# Shaping a minibinder for a Streptomyces acetyltransferase

The target is an acetyltransferase from Streptomyces, or possibly one domain of it.

Target sequence: MTAVVIDNQSESRFELHEDEKLAGFAEYHAFKDEIAFLHTEIGKQFGGRGLAGRLIGTALDTARERHLKVLPYCPFVRGYITKHPEYTDLVPQDDRARFGL

Starting binder: GGEEEEDEELERKYRHLLRRFIPFFIRQNRKRIRRIRDAEELRELFIRFLKKNGMSERAARKLAKVFMRRLAQ

Backbone model:
Amino acid sequence: MTAVVIDNQSESRFELHEDEKLAGFAEYHAFKDEIAFLHTEIGKQFGGRGLAGRLIGTALDTARERHLKVLPYCPFVRGYITKHPEYTDLVPQDDRARFGL
Amino acid sequence: GGEEEEDEELERKYRHLLRRFIPFFIRQNRKRIRRIRDAEELRELFIRFLKKNGMSERAARKLAKVFMRRLAQ
Repeated sequence: MTAVVIDNQSESRFELHEDEKLAGFAEYHAFKDEIAFLHTEIGKQFGGRGLAGRLIGTALDTARERHLKVLPYCPFVRGYITKHPEYTDLVPQDDRARFGL
Repeated sequence: GGEEEEDEELERKYRHLLRRFIPFFIRQNRKRIRRIRDAEELRELFIRFLKKNGMSERAARKLAKVFMRRLAQ
């Protein structure tokens, strides 16, 4: 019953682990001062428990701590930002319209 | 059906992301690019460029695959 989010830099993804099992991940491609989120997966058995929000929220908080601009190509990440608009400032202003933000 | 549509969508995202990186790649590697004789040499140069700018080897190889496919079009 313990959920932990880690940044697996060698695999370029944030990982959600619950009870030491990989429950999901958010793949990214970092480049200079930007981080692009392209693909997110949550295992079927872990869906519906708010765990995706833990994964994405932690990933966005980490990007802010590292002073990275966020490119939310992943619809899961865009949806999260829509529900939590305090993260909109992470997305470069010139890119917000493209992402529907 | 659905797998093909998801692959095309992911490919479209990579193509858009590439448009952000390619101008920097060309500007920073102009002389080397002019000397390149084959596709594999260009692919490796692009991978090195991406890694130098903070991208993991795995991510760089994924993006480079898309880059090379677009050059073939």

All structures here, and the effects of all mutations, are computed rather than measured.

## Polar contacts on helices 3 and 1

Q: If R58→K were made, would you predict a stronger or weaker binder?

A: Much weaker, in the model. R58, on binder helix 3, lies against target E11 and forms a salt bridge with it. Lysine keeps the charge, yet the complex is no longer reliably placed, so arginine's reach and broad tip may matter.

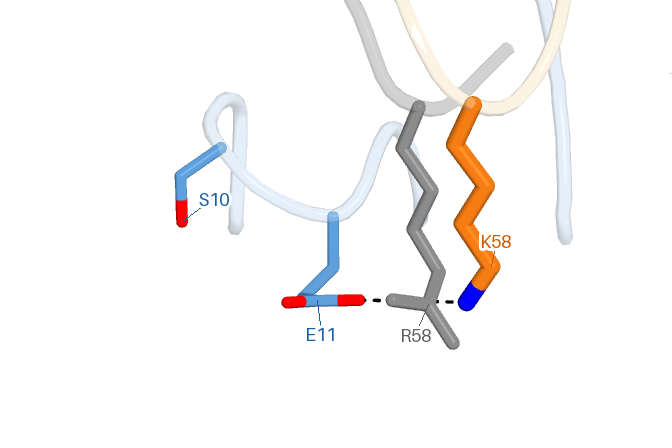
R58→K near target S10 and E11, with the old side chain gray, the new one orange and the target's residues blue. The close-ups each come from a single predicted structure, whose polar contacts are dashed; the text goes by what most predictions agree on, which may be fewer bonds.

Q: With R20→L, is predicted binding tightened or loosened?

A: Greatly loosened, by the look of it. On binder helix 1, R20 forms salt bridges with target E34 and D95 and touches L71. Leucine cannot pair with acids, which may be why no dependable binding mode emerges.

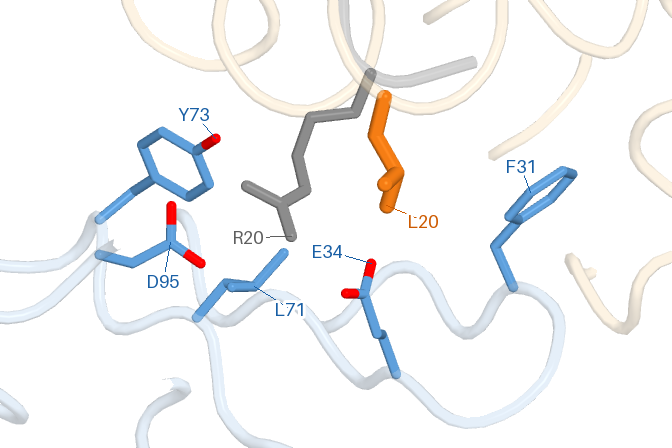
R20→L laid onto the earlier pose, near target E34, L71 and D95.

Q: What is the expected effect of Y14→N on binding?

A: It is expected to diminish binding sharply. Y14, on binder helix 1, hydrogen-bonds to target H29 and rests against H29 and L38. With asparagine the docking becomes uncertain, perhaps because it is too short to cover that surface.

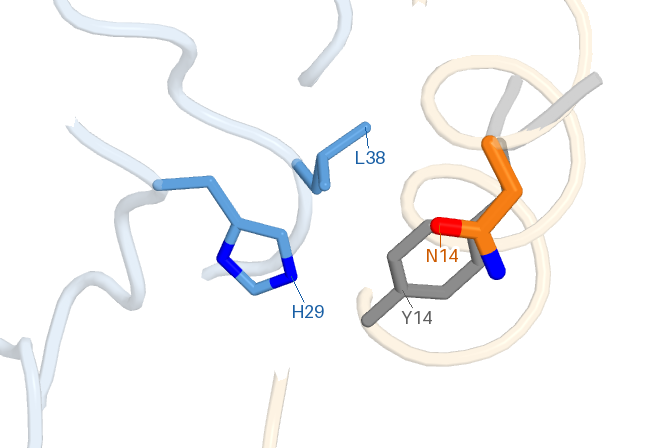
Y14→N laid onto the earlier pose, near target H29 and L38.

Q: Is H16→D likely to improve, impair or maintain binding?

A: A large improvement is predicted. H16, on binder helix 1, touches and hydrogen-bonds to target Y73 and R98. Aspartate keeps the Y73 contacts and makes a salt bridge with R98, a plausible source of the gain, even though binder R20 now sits near R98's like charge. D16 joins the running best.

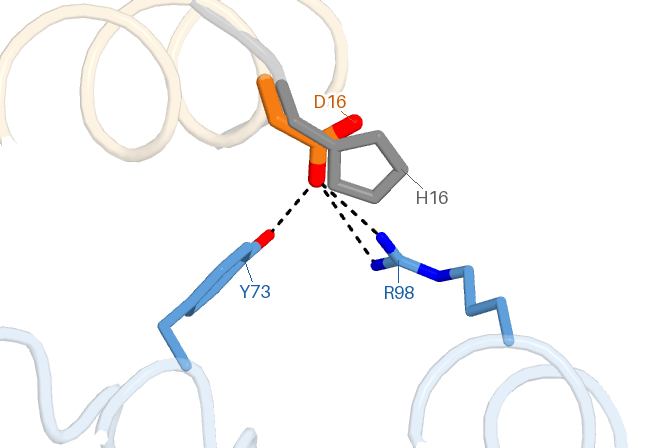
H16→D beside target Y73 and R98.

Q: If I introduce R20→Y, does predicted binding go down?

A: Yes, it drops steeply, and the model cannot settle on a complex. Tyrosine would remove the repulsion near target R98, but giving up the salt bridges to E34 and D95 seems to cost far more.

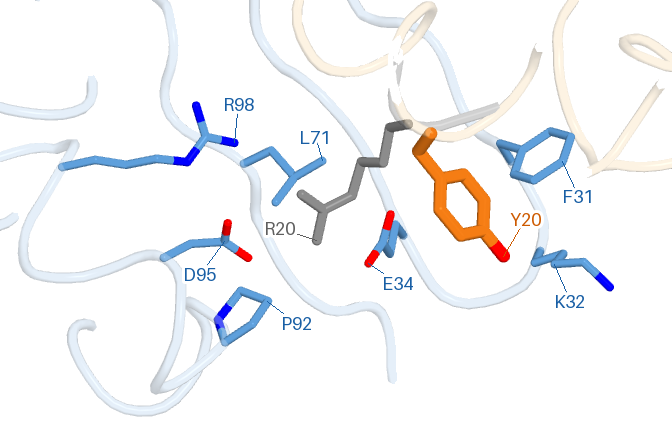
R20→Y laid onto the earlier pose, near target E34, L71, D95 and R98.

## The binder's loop and the face of helix 1

Q: What's the modelled binding outcome of M55→L?

A: A large reduction. M55, in the loop between binder helices 2 and 3, lies along target H29 and A30 and shares a backbone hydrogen bond with A30. Leucine touches only F31. Binder N53 also loses its backbone bond to target K32, while binder L10 and L50 leave L38 and F31 respectively. A branched side chain may seat the loop poorly.

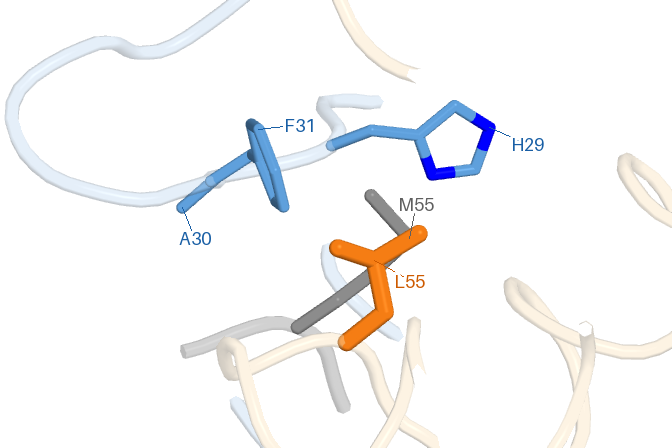
M55→L beside target H29, A30 and F31.

Q: Would K13→R give a stronger or weaker predicted binder?

A: Stronger. K13, on binder helix 1, touches target L38 and Y73 and hydrogen-bonds to both backbones. Arginine gives up the bond to Y73, keeps the rest and reaches P75. Binder L10 shifts from target L38 to H39, and binder Y14 bonds to target E27. The new contacts seem to outweigh the losses, which include binder D16's hydrogen bond and salt bridge. R13 is carried forward.

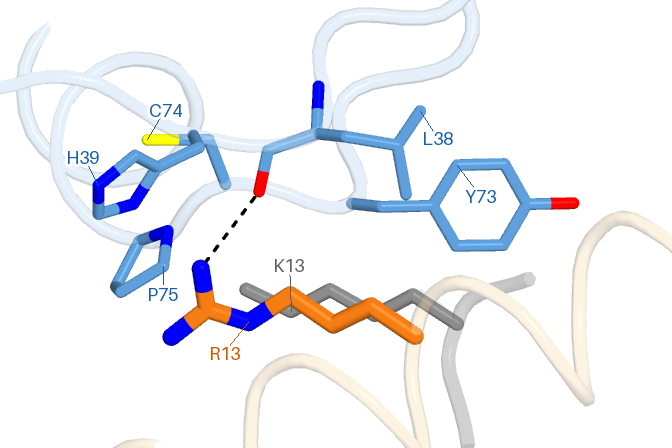
K13→R near target L38, Y73 and P75.

Q: Does S56→Q tighten or loosen binding in the model?

A: It appears to loosen it greatly. S56, in the binder's loop, hydrogen-bonds to target S12, whereas the longer glutamine only grazes Q9 and S12. Binder R13 also trades its bond to target L38 and its contact with Y73 for E27 and H39, suggesting that the disturbance spreads.

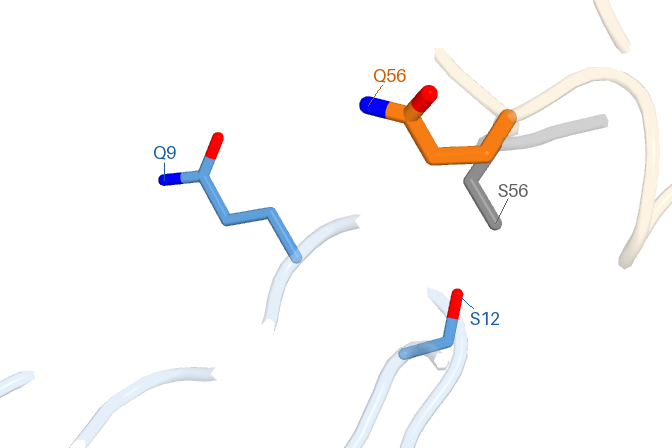
S56→Q near target Q9 and S12.

Q: What effect on binding is expected from F24→Y?

A: Essentially none is expected. On binder helix 1, either ring just brushes target K32, so the added hydroxyl seems to offer little. Binder Y14 loses its bond to target E27 at no evident cost. The running best keeps F24.

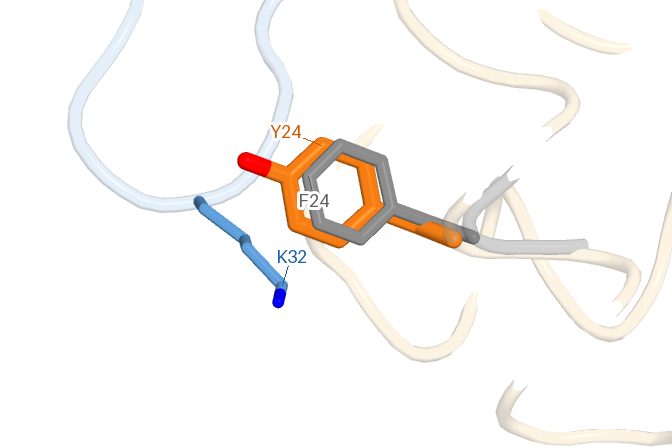
F24→Y beside target K32.

Q: Would you estimate that R13→F improves, impairs or maintains binding?

A: It likely impairs it severely, with no trustworthy complex predicted. Binder R13 donates a hydrogen bond to the backbone of target L38 while lying against L38, Y73 and P75. Lysine can also make that bond, but phenylalanine cannot, which may explain the result.

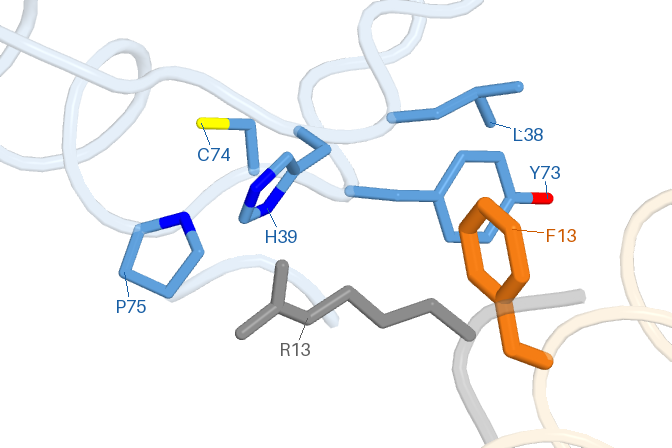
R13→F near target L38, Y73 and P75.

Q: So if I introduce G54→L, does modelled binding fall?

A: Yes, a long way. Both residues merely skim target A30, so direct contact explains little. The binder's loop may need a backbone shape that glycine adopts easily. Farther off, binder L10, R13 and Y14 lose their contacts with target H39, P75 and E27 respectively, and the return of the salt bridge between binder D16 and target R98 does not compensate.

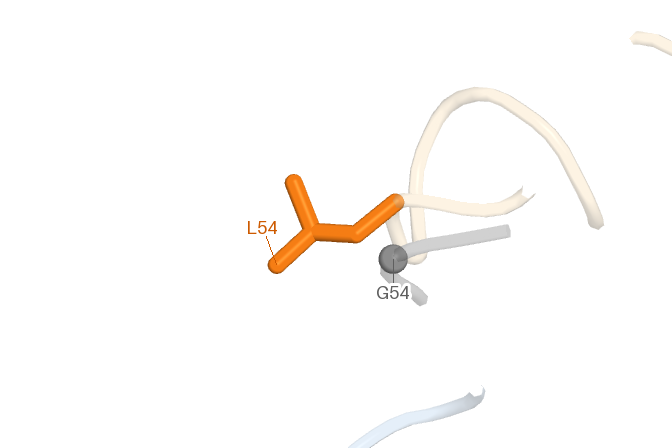
G54→L, with no target residue close enough to be drawn.

## Facing target E34 and D95

Q: What's the predicted outcome of R20→K?

A: A reduction in binding. Lysine on the binder keeps the salt bridge to target E34 and the contact with L71, and avoids crowding R98, but it misses D95. Arginine's forked tip seems better suited to holding both acids.

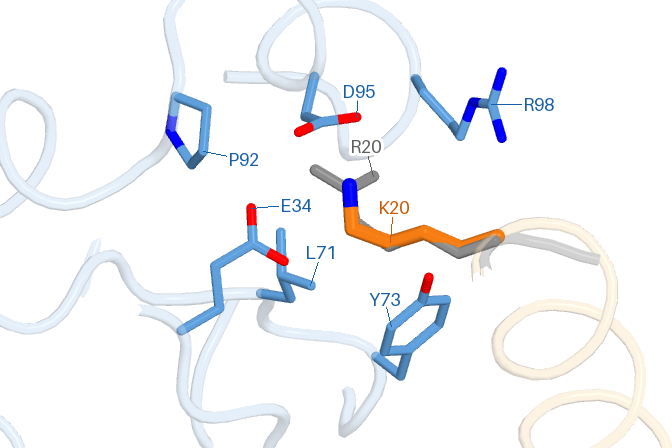
R20→K near target E34, L71, D95 and R98.

Q: If R20→Y were made now, with R13 in place, would you expect a stronger or weaker binder?

A: Again much weaker in the prediction, with the binder's position unresolved. R13 evidently does not make up for an uncharged ring facing target E34 and D95.

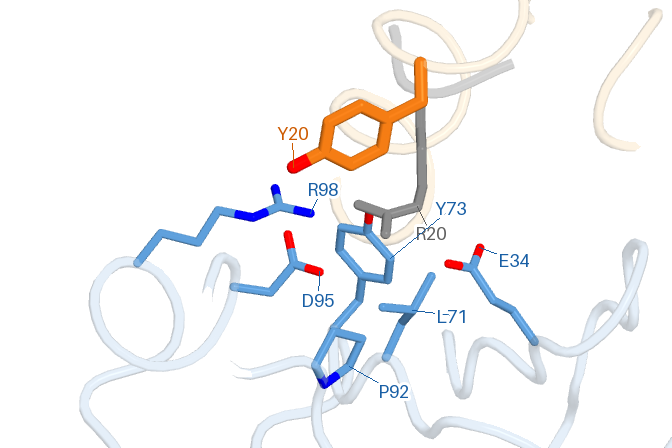
R20→Y laid onto the earlier pose, near target E34, L71 and D95.

## Around target H29 and F31

Q: With A59→R, is computed binding tightened or loosened?

A: Greatly loosened, by the look of it. A59, on binder helix 3, sits against target H29, with a hydrogen bond involving the backbone. Arginine yields no convincing complex, probably because this close approach leaves little room.

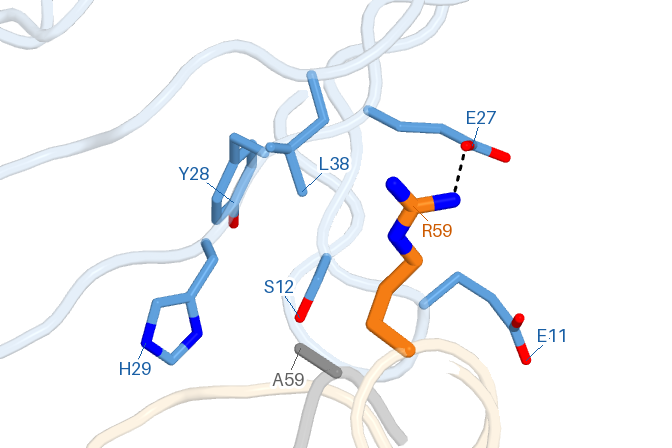
A59→R near target E27, Y28 and H29.

Q: What is the expected effect of L50→F?

A: It is expected to diminish binding greatly. L50, on binder helix 2, is part of a hydrophobic cluster around target F31. Phenylalanine is also hydrophobic but leaves the docking in doubt, so the larger ring may overfill the space.

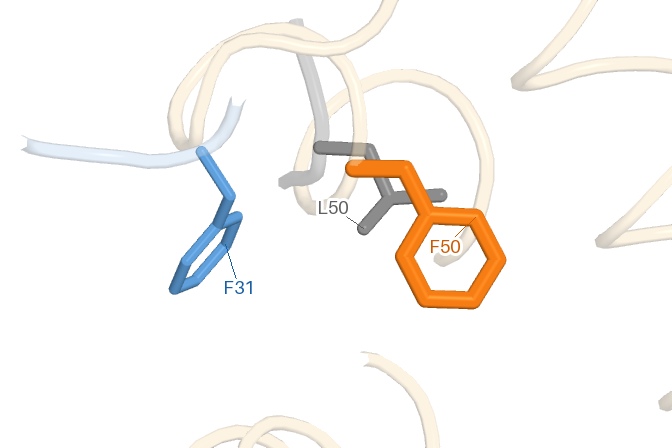
L50→F laid onto the earlier pose, beside target F31.

Q: Is F21→V likely to improve, impair or maintain binding?

A: It likely improves it, by the prediction. On binder helix 1, valine keeps phenylalanine's contact with target F31, and the smaller side chain may let its neighbours settle closer. Binder F24 now meets target F31 and K32, and binder L10 regains L38, though binder Y14 loses E27 and binder L17 leaves L38. V21 enters the running best.

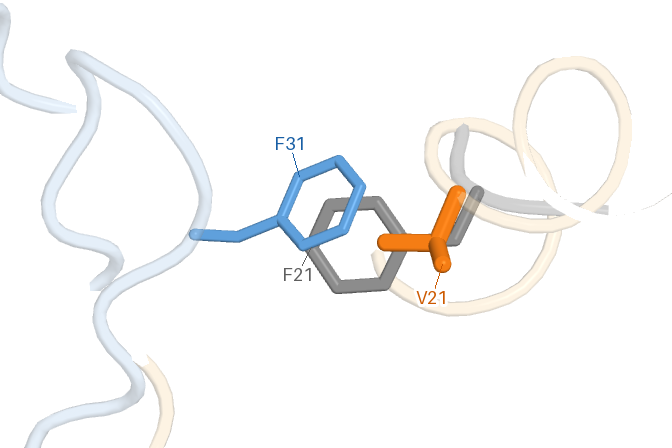
F21→V beside target F31.

Q: If I introduce M55→Y, does predicted binding go down?

A: Yes, it drops heavily. Tyrosine in the binder's loop still touches target H29 and F31 but, like leucine, loses A30 and its backbone bond. Binder L50 leaves target F31, and binder R13 leaves L38 and P75. Hydrogen bonds gained by binder Y14 and D16 do not offset this. Methionine's slender, flexible chain seems the better fit.

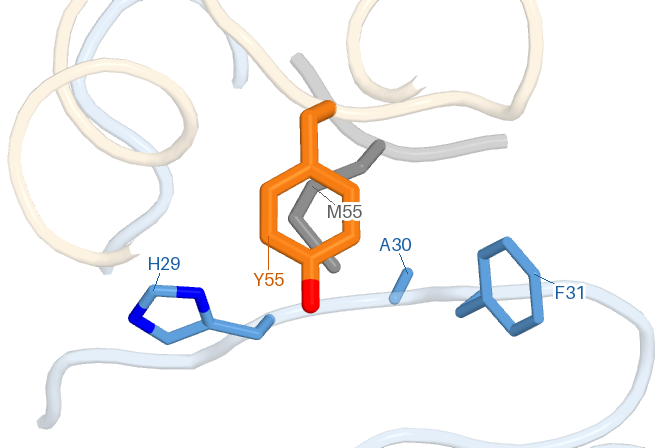
M55→Y beside target H29, A30 and F31.

Q: What's the modelled binding outcome of L17→E?

A: A large reduction, with no reliable placement of the binder. L17, on binder helix 1, nestles among target H29, A36 and Y73. Glutamate would probably bury a charge in this largely nonpolar patch.

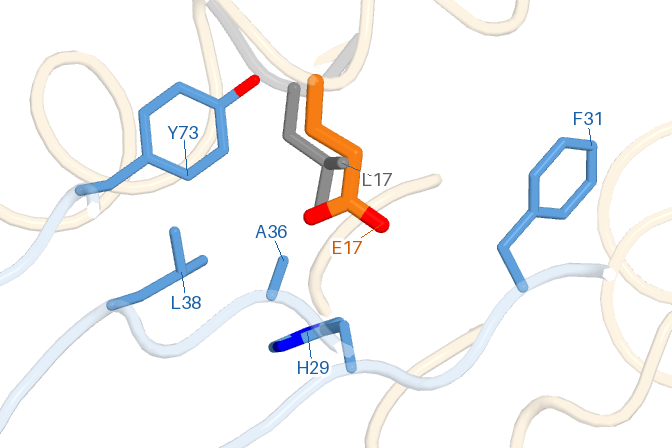
L17→E laid onto the earlier pose, near target H29, A36 and Y73.

## What this target wants

The best design overall carries K13→R + H16→D + F21→V. It is predicted to bind far better than the start, through a confidently modelled interface.

Final binder: GGEEEEDEELERRYRDLLRRVIPFFIRQNRKRIRRIRDAEELRELFIRFLKKNGMSERAARKLAKVFMRRLAQ

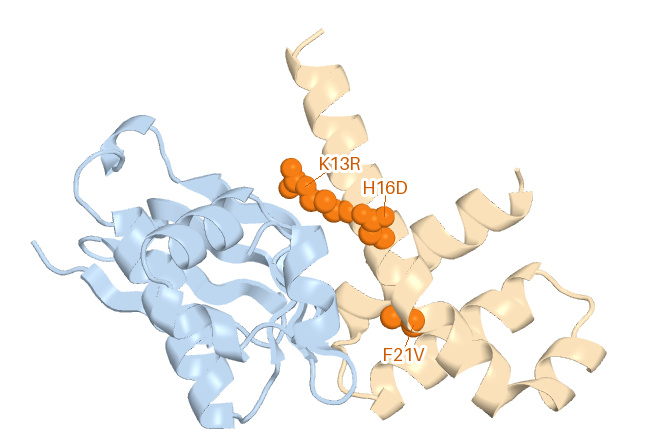
The whole final complex, with the target pale blue, the binder pale orange and the changed side chains as orange spheres.

On binder helix 1, the predictions favor arginine at 13 for the backbone of target L38, tyrosine at 14 against H29 and L38, and leucine at 17 among H29, A36 and Y73. Position 20 wants arginine to span target E34 and D95, and even lysine falls short. Aspartate is favored over histidine at 16, although in the final model it only touches target Y73, without the salt bridge.

Around target F31, the predictions favor well-fitted hydrophobic side chains: valine at binder position 21 and leucine at 50, alongside F24 and F49. The binder's loop does best with G54, M55 and S56, which follow target A30 and S12, while binder N53 bonds to the backbone of target K32. Helix 3 favors arginine at 58 for target E11 and a small residue at 59 against H29, with binder K62 pairing with target E27.

The changes to avoid, by these predictions, are extra bulk at binder positions 50, 54, 56 and 59, branched or aromatic replacements for M55, a short polar residue at 14, an acid at 17, and neutral side chains at 13 or 20.